# Fitting an antibody Fv to a plasmid stabilization protein

The antibody covers a stretch of β-sheet and the neighbouring helices on a plasmid stabilization system protein from Methanomicrobiaceae, a surface where hydrophobic side chains lie among arginines. Every structure here is computed, and every verdict on binding comes from a prediction rather than a measurement.

Target sequence: MSYRVFFSATARREITRIPRDDALRIGEALVSLAGETDPKRQVKRVQGGQNPPFYSLRVGEYRAILTIVDDVMVIHVIEVGHRRTVYRKY

Starting Fv: VH: QVQLVQSGAEVKKPGSSVKVSCKASGDTSNTYAISWVRQAPGQGLEWMGGIILVIGETNYAPKFQDTVTITADKSTNTVYMEMRSLRSEDTAVYYCASIRQSNVFIYFLDPWGQGTLVTVSS VL: QSALTQPASVSGSPGQSITISCTGTSSDIGDFRSFSWYQQHPGKAPKLMIFDDSKRPSGVSNRFSGSKSGNTASLTISGLQVEDEADYYCSSYLIFLSIFVFGGGTKLTVL

Folding the sequences together gives this model.
């Protein structure tokens, strides 16, 4: 059984602005993450005290900010973007 | 297995609203998301929108964003679809369906509710 | 958004095989696309027949098979039976937009 991946409204808008090949690589990284027994071990926890905690998945020059809801096995992608844009916020 | 049971048929006047319910029963442990699909008489299936129950996130097809609101009551395992400003072309059967996933990128609709006929006429 | 194109109708005789095609018309659909197929008898809710291009749910006859090549999905019904007369819809989920799209449907007539 793998985690289910859902995109926020913000992440859906952002992914359409990313070059197609990079968006596909982000998708492949999310597939790999969703298949892990413990996805939290594959991502970096983001500083800032969010509740639930935010995590960062690195994909080349891009970052996906996400939450992981283990009790229902959901990965919720909050935003995606180039590392320069994402780092300004986190 | 999960079963989706919808509310009964409705007859409405143009300009009014309708709220259709979809109750999940049976083994609901895997009912994470619900879609709404409509079918006008003699026409095909048209996806309207959906809700991810565990996080409350909704998404709508662009055609329906301004007139449709999908909500959920987790305590009763019931999802609601409300359509406002009804027109005669909104006459259709409205289905709820469970969104299932076999992996990250493989989504499909199973099972479906029995459908709710909404007739909009003057 | 992408459109899915199906023939309006197909027909076949009992015992024969028929194939219904479903073609995506937009490059926005990307490589993560998978297809599902739904059967609908008059007055009934749709029933899932194929998911993930070629997989059958439990309880669906192995006379129903699915395949995909590029942006075209195919549903094949072998050993055609009168009860197979129905409307058939292909569908795909656009992962990055988080939406479902449906084809226009194909009416299968069994002669």
């Amino acid at each position: 059984m793998s985690y289910r991946v859902f995109f926020s409204a913000t992440a859906r808008r952002e992914i359409t602005r990313i070059p197609r090949d990079d968006a596909l690589r982000i998708g492949e990284a999310l597939v790999s993450l969703a298949g892990e027994t413990d996805p939290k071990r594959q991502v970096k926890r983001v500083q800032g005290g969010q509740n639930p905690p935010f995590y960062s998945l690195r994909v080349g020059e891009y970052r996906a900010i996400l939450t992981i809801v283990d009790d229902v096995m959901v990965i919720h992608v909050i935003e995606v973007g180039h590392r320069r844009t994402v780092y300004r916020k986190y | 297995q999960v079963q989706l049971v919808q509310s009964g048929a409705e007859v409405k006047k143009p300009g009014s609203s309708v709220k259709v319910s979809c109750k999940a029963s049976g083994d609901t442990s895997n009912t994470y998301a619900i879609s709404w699909v409509r079918q006008a008489p003699g026409q095909g299936l048209e996806w309207m929108g959906g809700i991810i129950l565990v996080i409350g996130e909704t998404n709508y097809a662009p055609k329906f964003q301004d007139t449709v609101t999908i909500t959920a009551d987790k305590s009763t395992n019931t999802v609601y679809m409300e359509m406002r400003s009804l027109r005669s072309e909104d006459t259709a059967v409205y289905y709820c369906a469970s969104i299932r996933q076999s992996n990250v990128f493989i989504y499909f609709l199973d099972p479906w509710g029995q459908g709710t006929l909404v007739t909009v006429s003057s | 958004q992408s459109a899915l194109t199906q023939p309006a109708s197909v027909s076949g005789s009992p015992g024969q095989s028929i194939t219904i095609s479903c073609t995506g018309t937009s490059s926005d659909i990307g490589d993560f696309r998978s297809f599902s197929w739904y059967q609908q008898h008059p007055g009934k809710a749709p029933k899932l027949m194929i998911f993930d291009d070629s997989k059958r749910p439990s309880g669906v006859s192995n006379r129903f098979s699915g395949s995909k090549s590029g942006n075209t999905a195919s549903l094949t019904i072998s050993g055609l039976q009168v009860e197979d007369e129905a409307d058939y819809y292909c569908s795909s989920y656009l992962i990055f937009l988080s939406i479902f799209v449906f084809g226009g449907g194909t009416k299968l007539t069994v002669l």

Numbering runs sequentially along each chain, not by an antibody scheme. Binder residues are marked heavy or light.

At the start, CDR-H2 lies against target Phe6, Val72 and His76, while CDR-H3 reaches from Arg4 and Val5 on the target's first strand to helical Val31. The light chain covers target Phe7 and the helical face around Leu24 and Gly27.

## Trial 1: heavy Gln101Glu/Phe105Glu

The predicted consequence of heavy Gln101Glu/Phe105Glu is a loss against the starting design. Heavy Gln101 packs against target Arg4, and heavy Phe105 against target Gly27 and Val31. The variant cannot be placed reliably, so I can only infer that a carboxylate is costly on that nonpolar patch. The start remains the current lead.

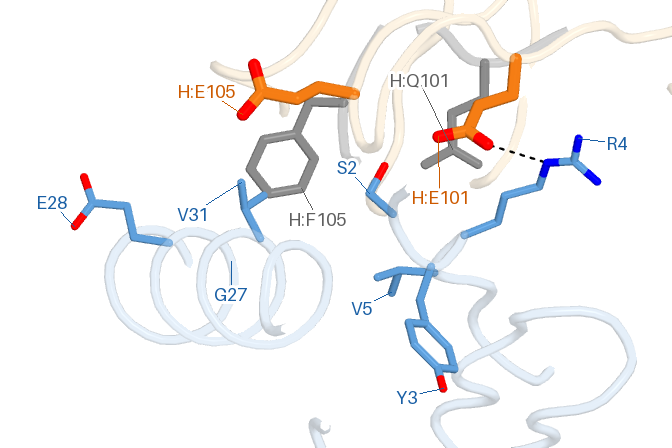
Heavy Gln101Glu/Phe105Glu, with old side chains gray, new ones orange and target residues, including Arg4, Gly27 and Val31, blue. Dashes in these pictures mark polar contacts in a single prediction; the text goes by what most predictions agree on, which may be fewer bonds.

## Trial 2: heavy Ile55Leu/Val104Ala

Against the current lead, the computed outcome for heavy Ile55Leu/Val104Ala is a gain. Heavy Leu55 keeps isoleucine's contact with target His76 and adds Phe6 and Val74, perhaps because branching farther from the backbone suits the sheet. Heavy Ala104 trades packing against target Val5, Val31 and Ala34 for a backbone hydrogen bond to Ser2. Their effects cannot be separated, and both carry forward.

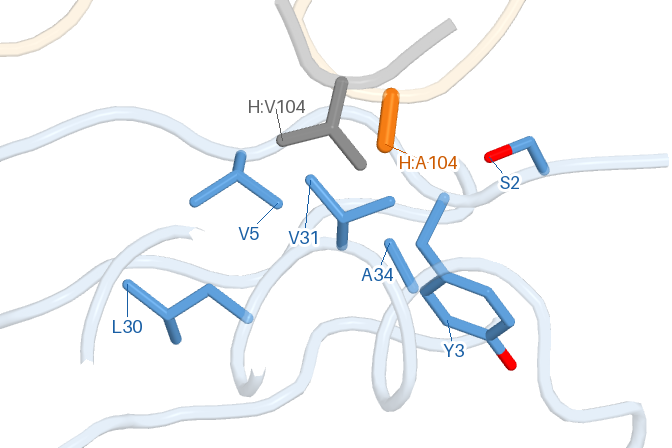
Heavy Val104Ala with target Ser2, Val5, Val31 and Ala34.

## Trial 3: heavy Thr58Tyr/Ala104Met/Phe105Ala

With heavy Thr58Tyr/Ala104Met/Phe105Ala, predicted binding is impaired. In the lead, heavy Phe105 sits among target Val5, Phe7, Leu30 and Val31, a patch alanine is probably too small to cover. Heavy Tyr58 and Met104 also lose backbone hydrogen bonds to target Arg12 and Ser2, respectively. New contacts from heavy Gln101 and Tyr107 apparently do not compensate.

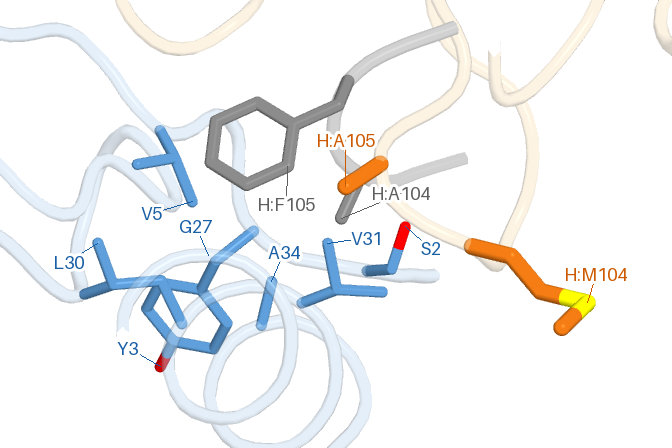
Heavy Ala104Met/Phe105Ala with target Ser2, Val5, Leu30 and Val31.

## Trial 4: heavy Thr31Val/Asn103Ser

Heavy Thr31Val/Asn103Ser brings a predicted gain in complex formation and becomes the current lead. Heavy residue 31 has no stable contact in either form, heavy 103 still only grazes target Ser2, and heavy Gln101 loses a hydrogen bond to target Arg4. The contacts do not explain this gain.

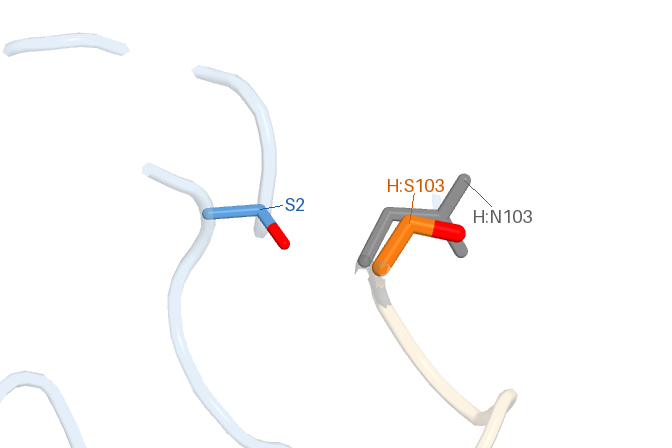
Heavy Asn103Ser beside target Ser2.

## Trial 5: heavy Leu55Ile/Gln101Phe, light Ile95Val

Compared with the current lead, heavy Leu55Ile/Gln101Phe with light Ile95Val is a predicted wash and is not kept. Heavy Ile55 gives up target Phe6 and Val74. Heavy Phe101 still rests on target Arg4 but lacks glutamine's hydrogen bond to the Tyr3 backbone. Light Val95, like isoleucine, only brushes target Phe7. New packing between heavy Tyr32 and target Val72 may offset the losses.

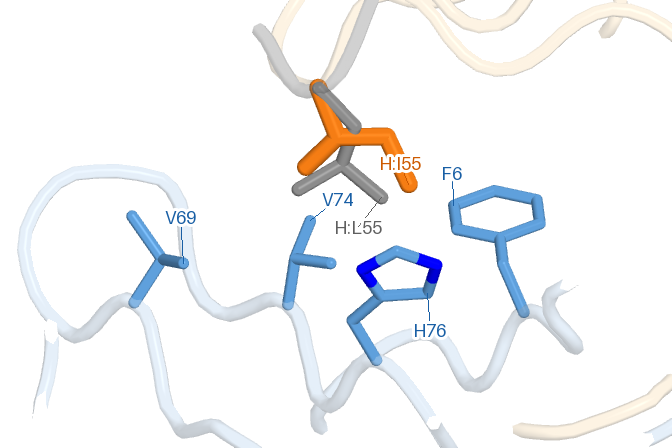
Heavy Leu55Ile with target Phe6, Val74 and His76.

## Trial 6: heavy Phe105Asn, light Ile29Val/Tyr93Ile

With heavy Phe105Asn and light Ile29Val/Tyr93Ile, modelled binding is severely impaired. Small, polar heavy Asn105 scarcely reaches target Val31, plausibly leaving the hydrophobic patch uncovered. Light Val29 loses a backbone hydrogen bond to target Arg20, and light Ile93 a marginal contact with target Phe6. Heavy Glu57 and Gln101 lose polar contacts too, so the damage may be shared.

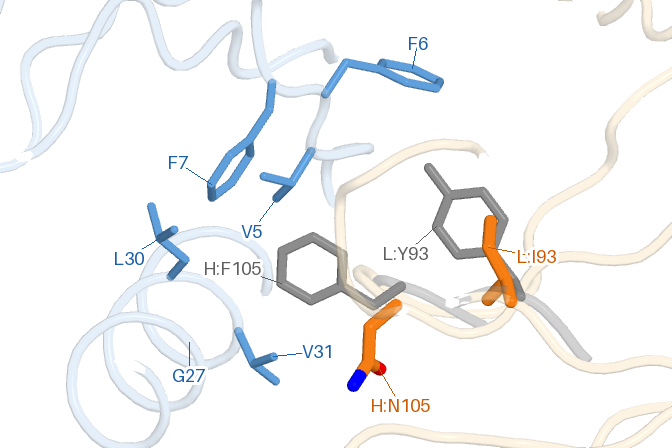
Heavy Phe105Asn and light Tyr93Ile with target Val5, Phe6, Phe7 and Val31.

## Trial 7: heavy Leu55Met, light Phe32Leu

The expected consequence of heavy Leu55Met with light Phe32Leu is a large loss in binding. Heavy Met55 holds target Val74 and His76 but releases Phe6. Light Phe32 lies against target Gly27 and Glu28, whereas leucine only skims Leu24. Glycine leaves a flat spot on a helix, which a ring may cover better than a branched chain.

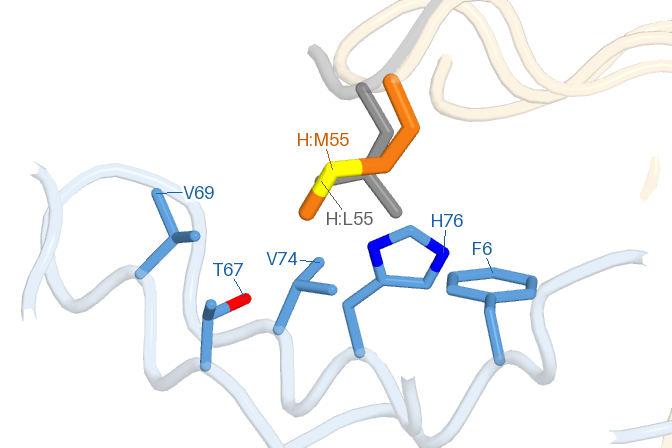
Heavy Leu55Met with target Phe6, Val74 and His76.

## Trial 8: heavy Leu55Ile, light Phe32Trp

Relative to the current lead, heavy Leu55Ile with light Phe32Trp gives a large computed loss. Heavy Ile55 retains only target His76, and light Trp32 finds no lasting contact in place of those with target Gly27 and Glu28. Since heavy Ile55 is tolerated in trial 5, albeit in different company, I suspect the indole is too bulky here.

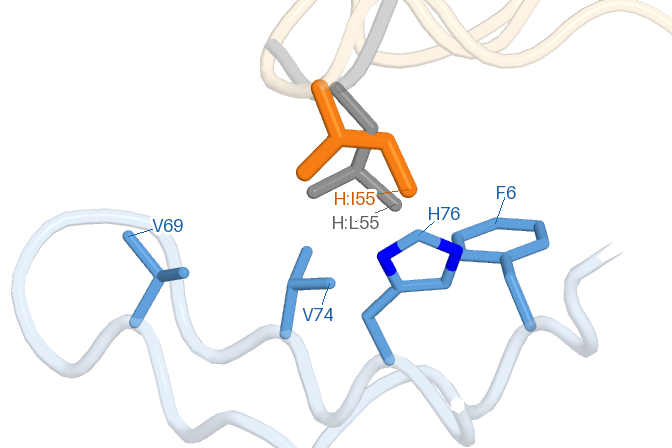
Heavy Leu55Ile beside target Phe6, Val69, Val74 and His76.

## Trial 9: heavy Gln101Arg, light Asp31Tyr

With heavy Gln101Arg and light Asp31Tyr, predicted binding is much weaker. In the lead, heavy Gln101 bonds to the target's Tyr3 backbone and lies along Arg4, while light Asp31 grazes target Leu24. The variant has no trustworthy docked structure. Adding positive charge and removing negative charge near the target's arginines could cause repulsion, but that is conjecture.

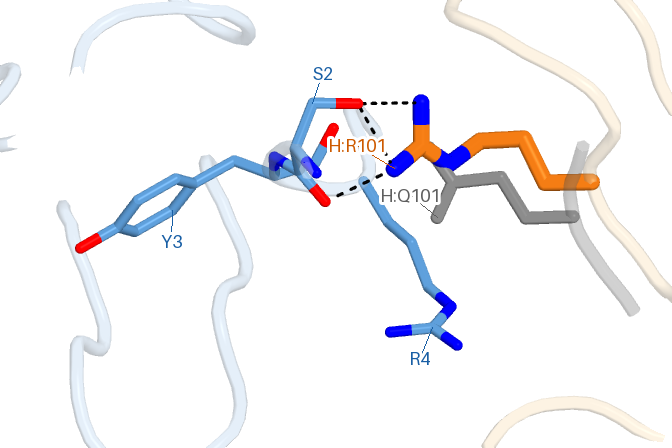
Heavy Gln101Arg with target Ser2, Tyr3 and Arg4.

## Trial 10: heavy Phe105Leu/Tyr107Phe

Heavy Phe105Leu/Tyr107Phe brings a predicted loss in complex formation. Heavy Leu105 keeps target Val5 and Val31 and adds Gly27, but misses Phe7 and Leu30, suggesting that reach matters alongside hydrophobicity. Heavy Phe107 stays on target Phe6 but, lacking the hydroxyl, loses the hydrogen bond to the Val5 backbone, although heavy Ala104 gains one to that residue.

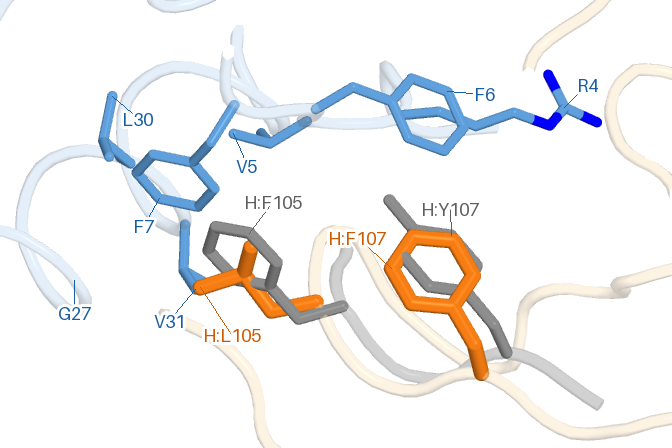
Heavy Phe105Leu/Tyr107Phe with target Val5, Phe6, Phe7 and Leu30.

## Trial 11: heavy Gln101Ser, light Ile95Trp

Against the current lead, heavy Gln101Ser with light Ile95Trp is a computed gain, and both are kept. Where isoleucine only brushes target Phe7, light Trp95 packs against target Val5, Phe7, Gly27 and Val31 and hydrogen-bonds to the Val5 backbone. The indole, a broad ring with a donor, seems to take over from heavy Phe105, which releases target Val5, Phe7 and Leu30. Heavy Ser101 may help too, exchanging a hydrogen bond to the target's Tyr3 backbone for one to Arg4.

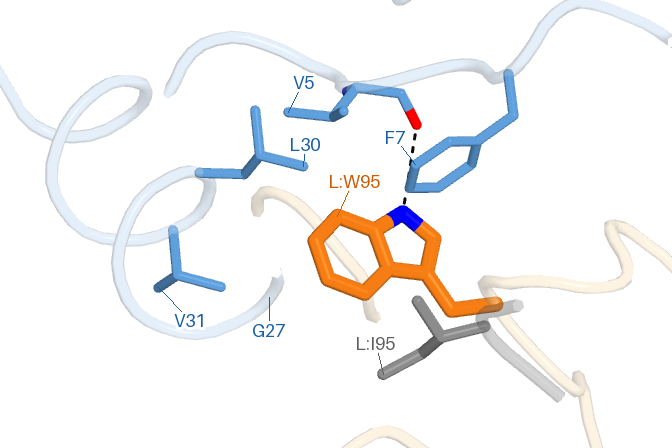
Light Ile95Trp with target Val5, Phe7, Gly27 and Val31.

## Trial 12: light Trp95Tyr/Ser98Leu

With light Trp95Tyr/Ser98Leu, modelled binding is impaired. Light Tyr95 leaves the strand and bonds to the helical backbone at target Ala23 and Gly27, while light Phe32 loses its packing on that helix. Light Leu98 packs more closely than serine against target Phe7 and Arg12, apparently too little to replace the bridge from strand to helix.

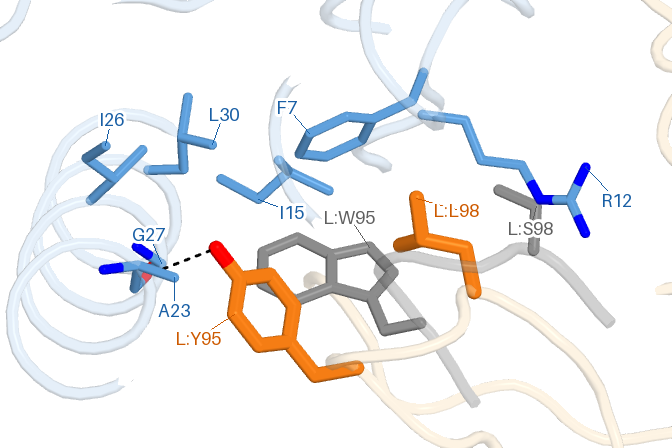
Light Trp95Tyr/Ser98Leu with target Phe7, Arg12, Ala23 and Gly27.

## Trial 13: heavy Ser103Asn, light Asp28Glu/Phe32Leu

The predicted consequence of heavy Ser103Asn with light Asp28Glu/Phe32Leu is a loss. Light Leu32 keeps target Leu24 but drops Gly27, Glu28 and Val31, again suggesting a poorer fit than phenylalanine. Light Trp95 also loses its hydrogen bond to target Val5. Light Glu28 gains a backbone hydrogen bond to target Arg20, and heavy Asn103 remains peripheral.

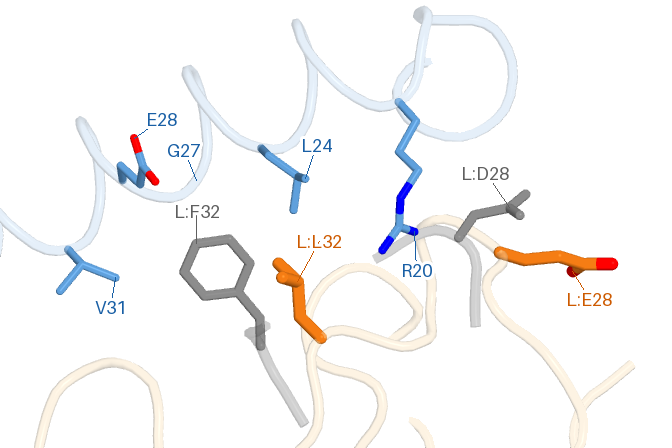
Light Asp28Glu/Phe32Leu with target Arg20, Leu24, Gly27 and Glu28.

## Trial 14: heavy Glu57Asp, light Leu97Phe

Set beside the current lead, heavy Glu57Asp with light Leu97Phe is a computed wash and is not adopted. The shorter heavy Asp57 rests on target His76, giving up the Arg12 salt bridge and the hydrogen bond to the Ala9 backbone. Light Phe97 turns glancing contact into packing against target Arg12, Ile15 and Thr16. With further contacts shifting elsewhere, gains and losses seem to cancel.

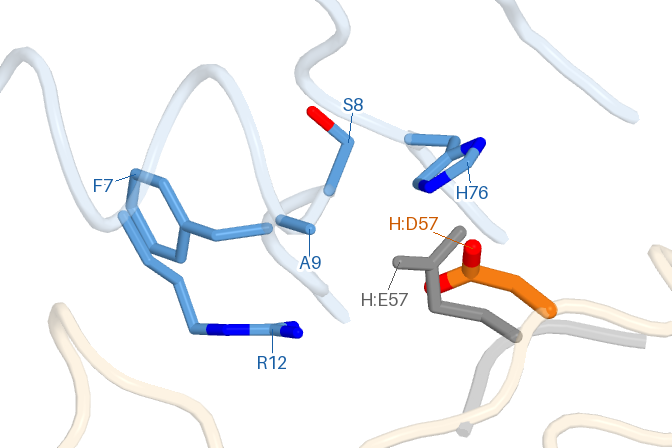
Heavy Glu57Asp with target Ala9, Arg12 and His76.

## Trial 15: heavy Tyr107Leu, light Arg33Val/Leu97Thr

With heavy Tyr107Leu and light Arg33Val/Leu97Thr, predicted binding improves, and all three carry forward. Heavy Leu107 keeps target Phe6 but loses tyrosine's hydrogen bond to Val5. Heavy Ala104 now packs against target Val5 and bonds to it backbone to backbone, while light Trp95 reaches target Leu30. That backbone bond also appears in trial 10, so it guarantees nothing alone. Light 33 still has no stable contact and light 97 stays marginal, though removing an arginine might suit this basic surface.

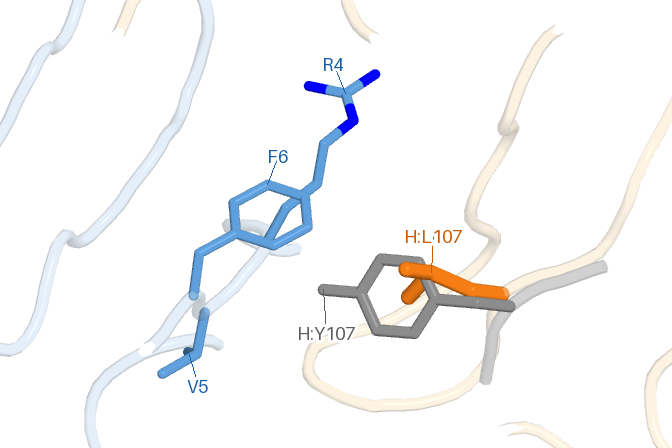
Heavy Tyr107Leu with target Arg4, Val5 and Phe6.

## Trial 16: light Thr97Ser/Ser98Arg

Light Thr97Ser/Ser98Arg brings a large predicted loss in complex formation. In the lead, both positions lightly touch target Arg12, so another arginine could crowd or repel it. The variant yields no dependable binding geometry against which to check that idea.

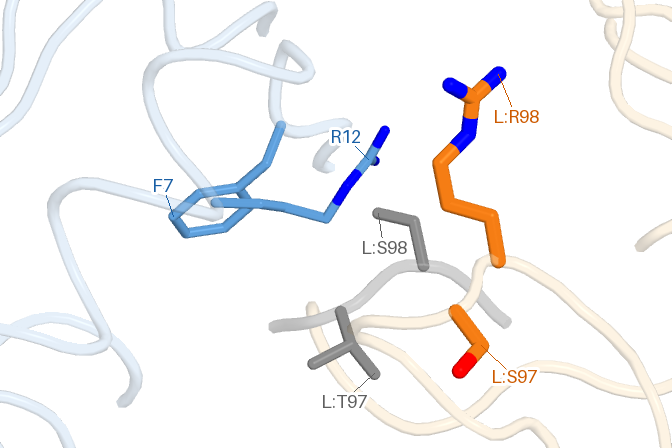
Light Thr97Ser/Ser98Arg with target Phe7 and Arg12.

## Trial 17: heavy Tyr32Lys/Ser103Glu, light Phe32Leu

Against the current lead, heavy Tyr32Lys/Ser103Glu with light Phe32Leu is a large computed loss. Heavy Lys32 bonds to the target's Val72 backbone but loses tyrosine's packing with Phe6 and hydrogen bond to Arg4, now a neighbour of like charge. Light Leu32 retains only target Gly27, and heavy Glu103 stays peripheral. Heavy Ser101 and Ala104 also lose their hydrogen bonds, so strand and helix contacts probably both suffer.

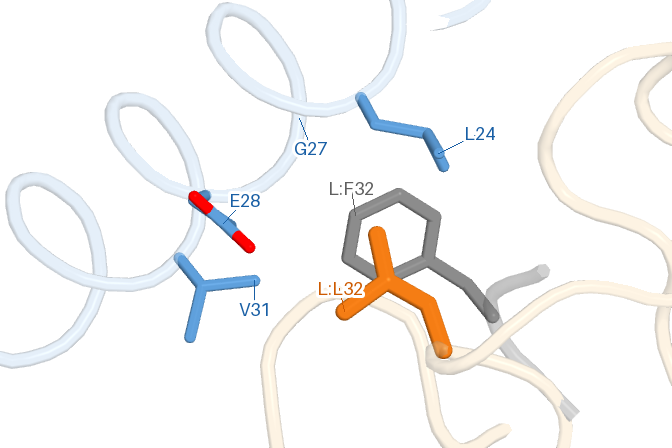
Light Phe32Leu with target Leu24, Gly27 and Glu28.

## The resulting design

The best design comes from trial 15 and is predicted to bind far better than the start, with a confidently modelled interface. It carries heavy Thr31Val/Ile55Leu/Gln101Ser/Asn103Ser/Val104Ala/Tyr107Leu and light Arg33Val/Ile95Trp/Leu97Thr.

Final Fv: VH: QVQLVQSGAEVKKPGSSVKVSCKASGDTSNVYAISWVRQAPGQGLEWMGGIILVLGETNYAPKFQDTVTITADKSTNTVYMEMRSLRSEDTAVYYCASIRSSSAFILFLDPWGQGTLVTVSS VL: QSALTQPASVSGSPGQSITISCTGTSSDIGDFVSFSWYQQHPGKAPKLMIFDDSKRPSGVSNRFSGSKSGNTASLTISGLQVEDEADYYCSSYLWFTSIFVFGGGTKLTVL

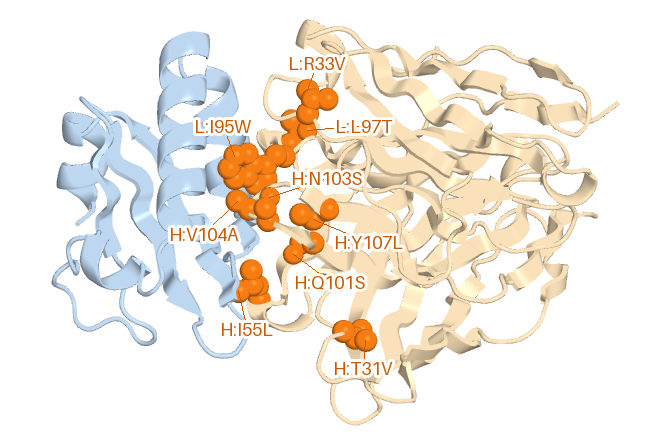
The whole final complex, with the target pale blue, the binder pale orange and side chains that differ from the start as orange spheres.

## What this target wants

The predictions favor aromatic cover between the target's first strand and the helix around Gly27. Light Trp95 spans both, accompanied by heavy Phe105 and the never-varied light Phe96, while light Phe32 lies along the helix. On the sheet, they favor leucines at heavy 55 and 107 against target Phe6, and a small heavy Ala104 whose backbone pairs with target Val5.

The target's arginines take polar or acidic partners: heavy Tyr32 and Ser101 for Arg4, heavy Asn59 and the Thr58 backbone for Arg12, and light Asp31 for Arg20.

The predictions argue against positive charge beside those arginines, smaller or polar residues at heavy 105, tyrosine at light 95, and leucine or tryptophan at light 32. Because every trial combines substitutions, each preference remains an inference.